# Mutating an antibody Fv against a DUF1492 domain-containing protein

A tyrosine in a loop between helices is the landmark of this site, where it lies among nonpolar and charged side chains. It belongs to the target, a DUF1492 domain-containing protein from *Ligilactobacillus saerimneri*. All structures here are predicted, and every outcome is computed from those models rather than measured.

Target sequence: MIPIDEKATIKKARQFLANDFQQFKALALSRYNMPSGMPSLVAVSGGAVDTVEKRQVAGVDAVAVVDAVRDTLGKMRPDNAKLIELKYINGVRVVDIACRIGYSERGTYKLINQALLEFGMLYGLIVWG

Starting Fv: VH: QVQLKESGPGLVAPSQSLSITCTVSGFSDVPYNDNWVRQPPGKGLEWLGMINDDGETLYNSALKSRLSISKDNSKSQVFLKMNSLHTDDTARYYCARYRFFSRAYWGQGTTLTVSS VL: DIQMTQSPASLSASVGETVTITCRASGNIDNEVAWYQQKQGKSPQLLVYYASRLADGVPSRFSGSGSGTQYSLKINSLQPEDFGSYYCQHIFIAPGTFGGGTKLEIK

Structure prediction before any mutation:
Amino acid sequence: MIPIDEKATIKKARQFLANDFQQFKALALSRYNMPSGMPSLVAVSGGAVDTVEKRQVAGVDAVAVVDAVRDTLGKMRPDNAKLIELKYINGVRVVDIACRIGYSERGTYKLINQALLEFGMLYGLIVWG
Amino acid sequence: QVQLKESGPGLVAPSQSLSITCTVSGFSDVPYNDNWVRQPPGKGLEWLGMINDDGETLYNSALKSRLSISKDNSKSQVFLKMNSLHTDDTARYYCARYRFFSRAYWGQGTTLTVSS
Amino acid sequence: DIQMTQSPASLSASVGETVTITCRASGNIDNEVAWYQQKQGKSPQLLVYYASRLADGVPSRFSGSGSGTQYSLKINSLQPEDFGSYYCQHIFIAPGTFGGGTKLEIK
Repeated sequence: MIPIDEKATIKKARQFLANDFQQFKALALSRYNMPSGMPSLVAVSGGAVDTVEKRQVAGVDAVAVVDAVRDTLGKMRPDNAKLIELKYINGVRVVDIACRIGYSERGTYKLINQALLEFGMLYGLIVWG
Repeated sequence: QVQLKESGPGLVAPSQSLSITCTVSGFSDVPYNDNWVRQPPGKGLEWLGMINDDGETLYNSALKSRLSISKDNSKSQVFLKMNSLHTDDTARYYCARYRFFSRAYWGQGTTLTVSS
Repeated sequence: DIQMTQSPASLSASVGETVTITCRASGNIDNEVAWYQQKQGKSPQLLVYYASRLADGVPSRFSGSGSGTQYSLKINSLQPEDFGSYYCQHIFIAPGTFGGGTKLEIK
């Protein structure tokens, strides 16, 4: 049985949540804001076309990605899911998370890495060693 | 089953120091923090301080100069030390273990009386 | 530090009545509130955590609710054994402070 490469799995989960997911989250919010009657961006002299194209250029349904992340969080241990939510969904700075949970920043990063490992395993980002 | 049990001296003279031990059993999972809370007779609960599983501490700012919290992981024990005791420090002292986004577990408490 | 303002400080009610105790936090605590019952001479006993989750073995007549800065503990159909003191505590940010308590007396 090949063991999990935990460090690589954590790195892959971090890269997804910090980069790819943020782009899909932003695209999903833009789609939600359009039905509320609020224009997503001001389209003075042609900007609207670029905005719509950016929301759809990924070739991936941004809402489906956001829903899949929520489903994964629902399967995780509650403490770990909350850490991912704070850092990657709500954008709370690690220094502020540390303050909330009573840990140093270093200790907080350690806990977030444990949460990233679980996220990676459940979302399907496992790297085998 | 998570269990916490406090043990302390019961009676101490003013100006001396208090040392109370909290022994935790049936619980090994991190993360957690262990908290000390006291309750003077007929009064409410007062948070004193905490120590997490990494050994990092935080104290009630009004009492910080007199308090020290430490632990011995090999014995699953957490210690509260308070210096320069006053009769106002007479209270029931509790330890409680929290997982930071979920439920807490409390000990039965131990009574400290500070009198001459 | 976030402060918890609990009200009322004391409350008298008859068996069978429904009572509500409230806590107001000085800042958003994101549902990270616990409620405790304390009988005379006993340790605090957890009733509710994460604002609305009932602890194991707690009767369903107890319920918690709220969000943001406003939280409540409701006791339906008071029983004689519900007499005692009640405390809220936030665990949102260290230090986790307590409300001032509510002494519930049954008439």

Numbering runs sequentially along each chain. Antibody residues are marked VH or VL, and unmarked residues belong to the target. Initially, VH CDR-H2 lies against Gly102, Tyr103 and Ser104, CDR-H3 reaches Asp79, Leu83 and Ile101, and VL meets Arg100. Each step is compared with the baseline, the best design so far.

## Step 1: VH D29I + Y32N + D53E

In CDR-H1, VH Asp29 grazes Arg77 and VH Tyr32 makes a backbone hydrogen bond with Tyr103. VH Asp53, in CDR-H2, packs against and hydrogen-bonds to that same tyrosine. The variant ranks about level with the baseline. Its pose is uncertain, so the individual effects cannot be read.

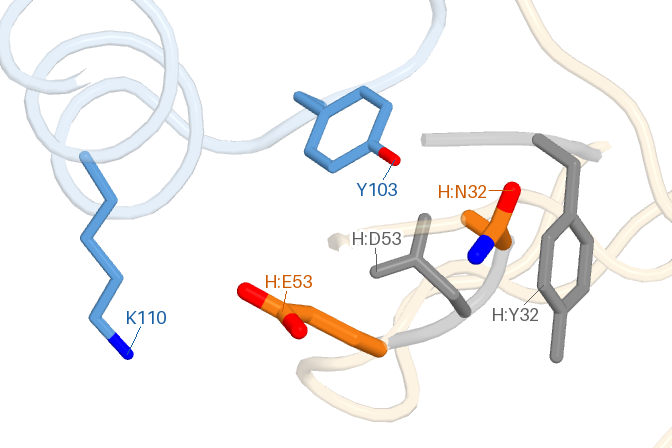
VH D53E and Y32N beside Tyr103 and Lys110, with old side chains gray, new ones orange and target residues blue. The close-ups each come from a single predicted structure, whose polar contacts are dashed; the discussion ignores those that don't recur across predictions.

## Step 2: VH V30E

VH Val30, in CDR-H1, only brushes Arg77. Glutamate leaves the ranking essentially unchanged. It packs against Arg77 and forms a salt bridge, while VL Ala94 gains a backbone hydrogen bond with Arg100. The new charge pair may barely repay the cost of displacing water from both charges.

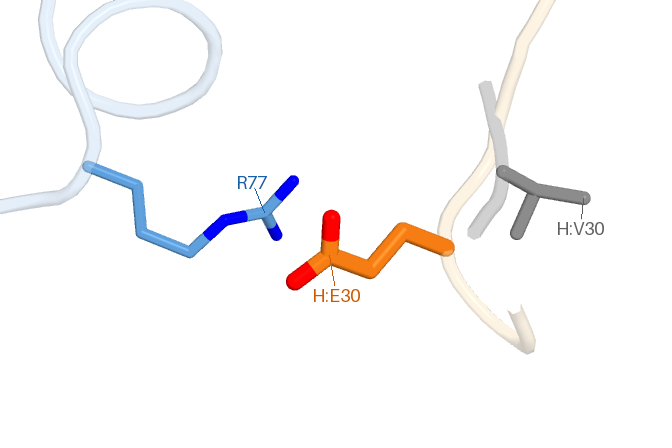
VH V30E beside Arg77.

## Step 3: VH D53F + R99Y + F101N

VH Asp53 contacts Tyr103. In CDR-H3, VH Arg99 forms a salt bridge with Asp79 but sits near the like-charged Arg77, and VH Phe101 rests against Lys82, Leu83 and Ile101. This combination ranks lower. No reliable pose emerges; lost polar bonds or lost packing could be responsible.

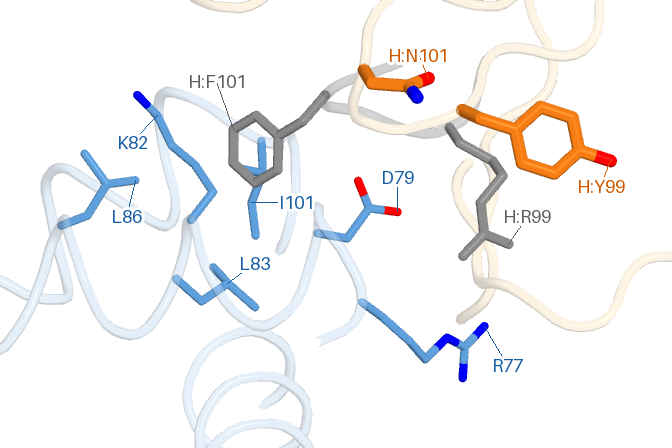
VH F101N and R99Y, overlaid on the earlier pose, near Arg77, Asp79, Lys82, Leu83 and Ile101.

## Step 4: VH P31F

VH Pro31, in CDR-H1, packs against Leu111. Phenylalanine ranks about the same. It offers more nonpolar surface, but the model is too uncertain to show whether the ring uses it.

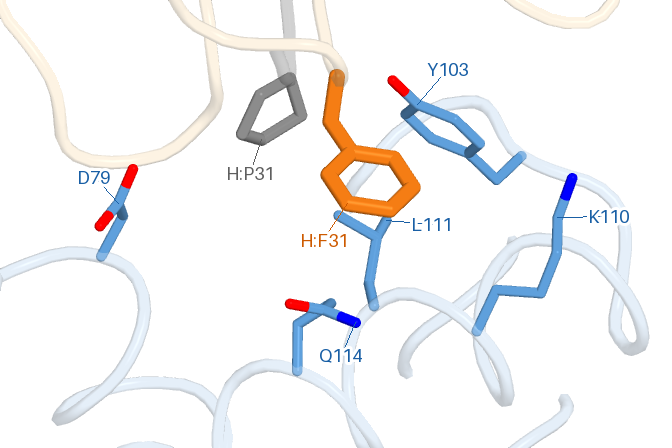
VH P31F near Tyr103, Lys110 and Leu111.

## Step 5: VH Y32W

VH Tyr32 meets Tyr103 through a backbone hydrogen bond. With tryptophan, the ranking holds steady. The bond persists and the larger ring adds no contact, which suggests that this interaction depends little on which aromatic side chain is present.

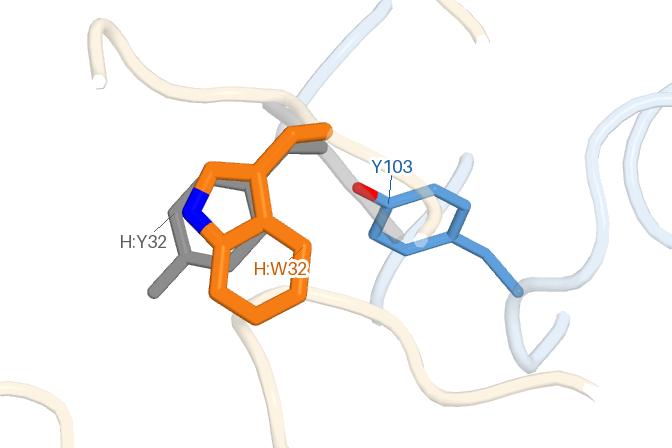
VH Y32W beside Tyr103.

## Step 6: VH E56Q

VH Glu56, in CDR-H2, packs against Tyr103 and Ser104 and hydrogen-bonds to the serine's side chain and backbone. Removing its charge makes no appreciable difference to the rank. Glutamine scarcely reaches Ser104, and VH Asp54 loses its packing on Tyr103, so these contacts probably contribute little.

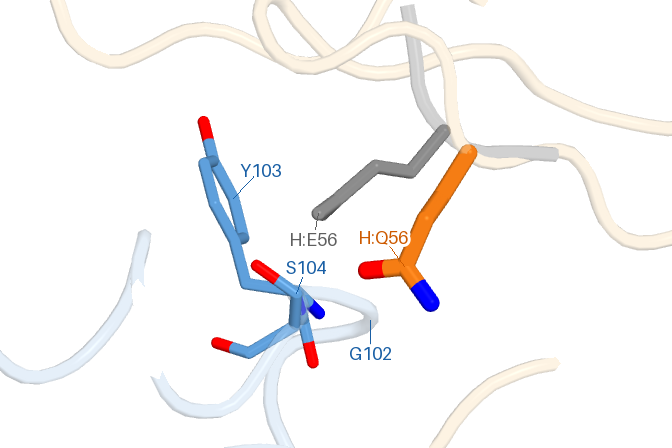
VH E56Q near Gly102, Tyr103 and Ser104.

## Step 7: VL D30T

VL Asp30, in CDR-L1, forms salt bridges with Lys82 and Arg100. The threonine variant ranks alongside the baseline. A neutral side chain cannot keep those bridges, but without a dependable pose it is unclear what compensates.

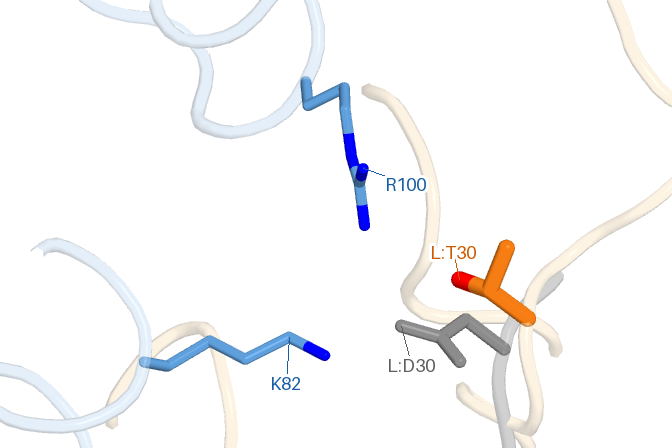
VL D30T near Lys82 and Arg100.

## Step 8: VH N33Y + R99I + F101N

VH Asn33, in CDR-H1, lightly touches Ile101. VH Arg99 pairs with Asp79, and VH Phe101 packs against Lys82, Leu83 and Ile101. Replacing all three yields a similar rank, and the starting design remains the baseline. The pose is unresolved, and gains could be masking losses.

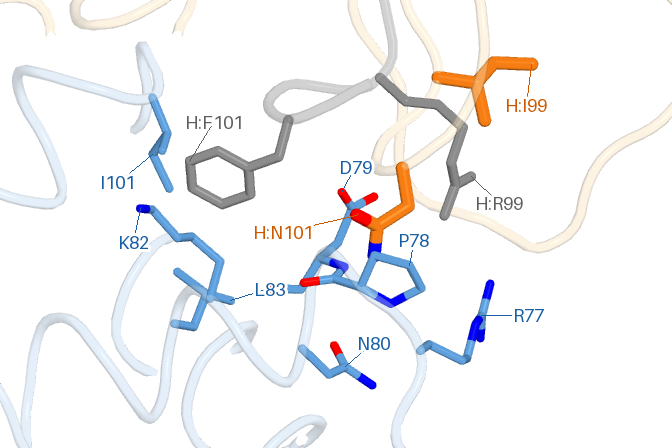
VH F101N and R99I, overlaid on the earlier pose, near Arg77, Asp79, Lys82, Leu83 and Ile101.

## Step 9: VH N33L

Here VH Asn33, with its marginal contact to Ile101, changes alone. The design ranks higher and becomes the baseline. Leucine packs against Tyr103, while VH Asp54 and VH Glu56 stop doing so. A nonpolar side chain plausibly suits the aromatic ring better than those acidic ones.

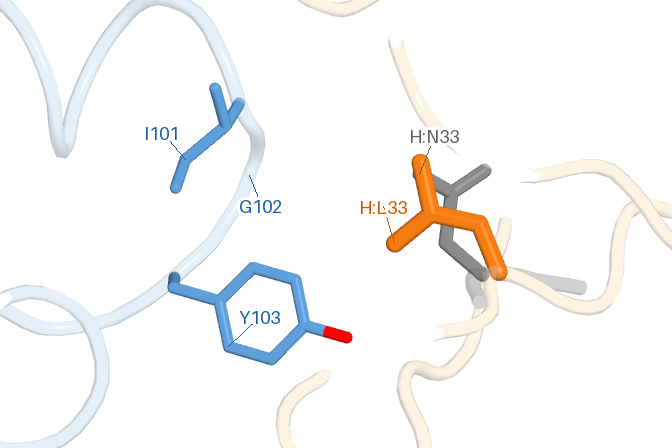
VH N33L near Ile101, Gly102 and Tyr103.

## Step 10: VH L33I + VH N52E + VL F92Y

VH Leu33 and VH Asn52 both pack against Tyr103, and the asparagine, in CDR-H2, also hydrogen-bonds to the Gly102 backbone. VL Phe92, in CDR-L3, lies against Arg100. The variant ranks far lower and cannot be placed with confidence. Isoleucine branches nearer the backbone, glutamate cannot donate asparagine's hydrogen bond, and tyrosine adds a hydroxyl. Any of these could disturb the fit.

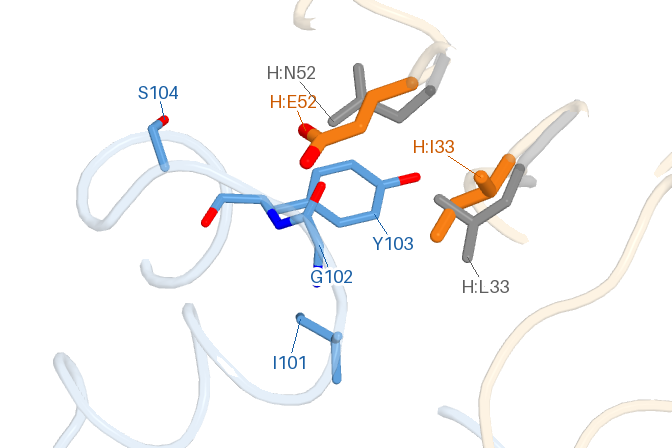
VH N52E and L33I, overlaid on the earlier pose, near Ile101, Gly102, Tyr103 and Ser104.

## Step 11: VH P31L

VH Pro31 still rests against Leu111. Leucine sends the design far lower in the ranking, and it is set aside. There is no trustworthy pose to explain why, although losing proline's backbone constraint may matter in these surroundings.

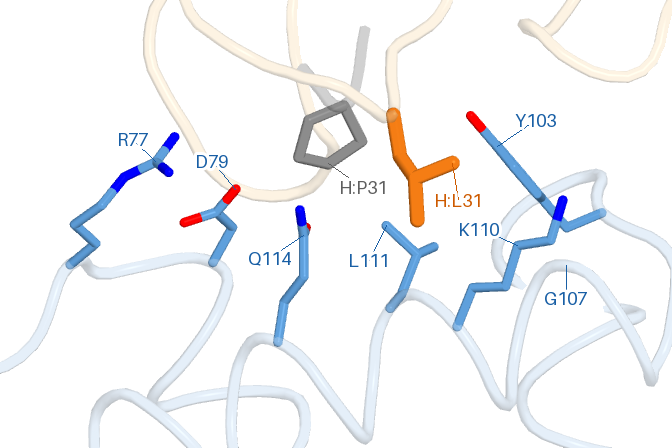
VH P31L near Tyr103, Gly107, Lys110 and Leu111.

## Step 12: VH P31L + VH F100M + VL R53N

VH Pro31 contacts Leu111, and VH Phe100, in CDR-H3, packs against Asp79, Leu83, Ile101 and Tyr103. VL Arg53, in CDR-L2, has no consistent contact. Together the mutations rank far higher, and all three enter the baseline.

VH Leu31 now packs against Lys110 and Leu111, and VH Met100 against Asp79 and Leu83, while VL Asn53 makes no stable contact. VH Asp53 trades its hydrogen bond with Tyr103 for bonds to Ser104, against which VH Asp54 now packs. VH Asn52 loses its packing on Tyr103, and VH Val30 a backbone bond with Arg77.

The same leucine ranked far lower alone, so its effect depends on its partners. Flexible methionine may let the loops settle differently, or removing an arginine may ease the approach to a site rich in positive charge. Neither partner is tested separately.

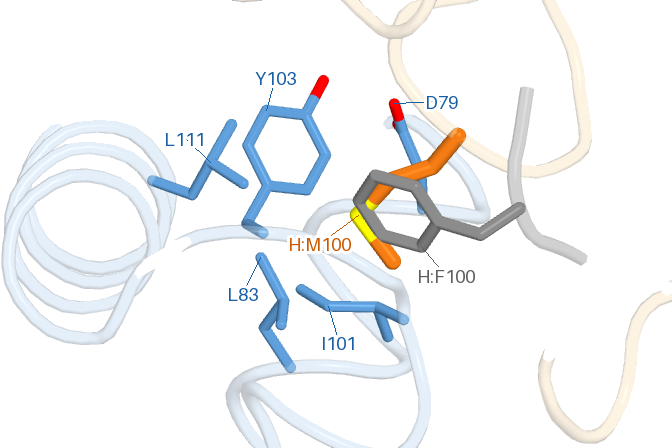
VH F100M near Asp79, Leu83, Ile101, Tyr103 and Leu111.

## Step 13: VH R99A

In this baseline, VH Arg99 forms a salt bridge with Asp79, hydrogen bonds with Asn80 and Gln114, and a backbone bond with Tyr103. It also packs against Leu111 and remains near Arg77. Alanine ranks far lower, so arginine stays. The variant's pose is uncertain, but so short a side chain presumably forfeits most of this network. Isoleucine was tolerated within the combination of step 8, so the need for arginine may depend on context.

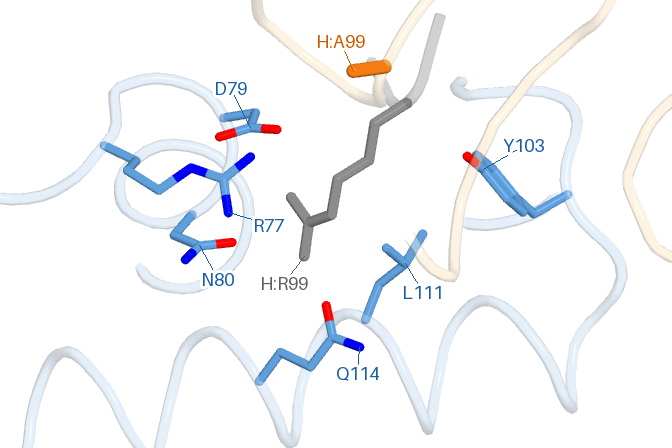
VH R99A, overlaid on the earlier pose, near Arg77, Asp79, Asn80, Leu111 and Gln114.

## Step 14: VH F101R

VH Phe101 by now only skims Asp79. Arginine ranks higher and is kept. It makes a backbone hydrogen bond with Asp79 and bonds to the backbones of Arg100 and Ile101. Its long side chain probably helps by reaching carbonyl oxygens, to which phenylalanine cannot donate hydrogen bonds.

Backbone bonds with Tyr103 shift from VH Tyr32 and VH Arg99 to VH Leu31 and VH Met100. VH Leu31 also gains packing on Gly107, while VL Phe92 loses a backbone bond with Arg100.

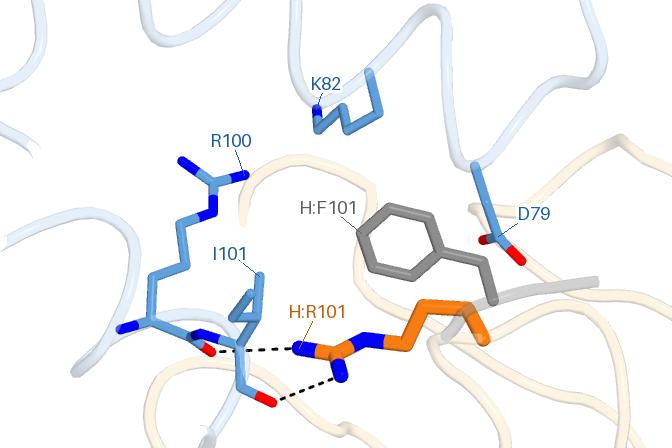
VH F101R near Asp79, Lys82, Arg100 and Ile101.

## The resulting design

The best design carries VH P31L + N33L + F100M + F101R and VL R53N. It ranks far higher than the start, and its interface is predicted with confidence.

Final Fv: VH: QVQLKESGPGLVAPSQSLSITCTVSGFSDVLYLDNWVRQPPGKGLEWLGMINDDGETLYNSALKSRLSISKDNSKSQVFLKMNSLHTDDTARYYCARYRMRSRAYWGQGTTLTVSS VL: DIQMTQSPASLSASVGETVTITCRASGNIDNEVAWYQQKQGKSPQLLVYYASNLADGVPSRFSGSGSGTQYSLKINSLQPEDFGSYYCQHIFIAPGTFGGGTKLEIK

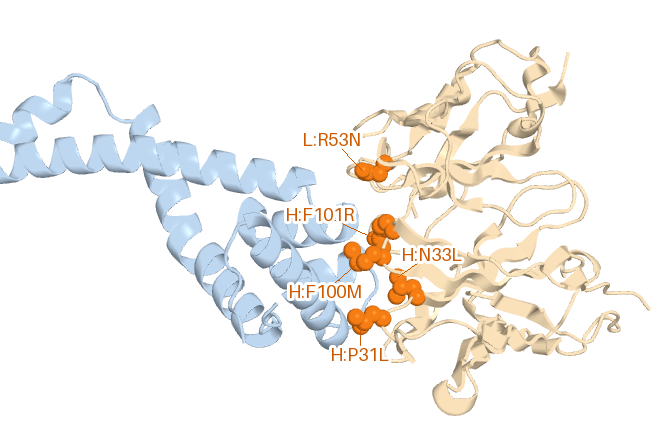
The final complex, with the target pale blue, the binder pale orange and side chains that differ from the start as orange spheres.

## What this target asks of a binder

The predictions favor nonpolar, aliphatic side chains at the center. VH Leu33 packs against Tyr103, VH Met100 covers Leu83, Ile101 and Leu111, and VH Leu31 meets Gly107, Lys110 and Leu111. The last two are supported only as part of a set with VL Asn53, which touches Pro78 in the final model.

Around this core, the models favor hydrogen-bonding groups: VH Arg101 at the Arg100 and Ile101 backbone, VH Arg99 at Gln114, VH Asn52 at Gly102 and VH Asp53 at Ser104. VH Ser102 and VL Tyr50 bond to Asp79. Arg100 is met by acidic VL Asp30 and VL Glu32 and aromatic VL Phe92, although the aspartate appears replaceable in the starting design.

The predictions argue against trimming VH Arg99 to alanine, introducing VH Leu31 without its partners, or repeating the combinations of steps 3 and 10. Larger rings at VH positions 31 and 32, or an extra salt bridge to Arg77, bring no computed advantage.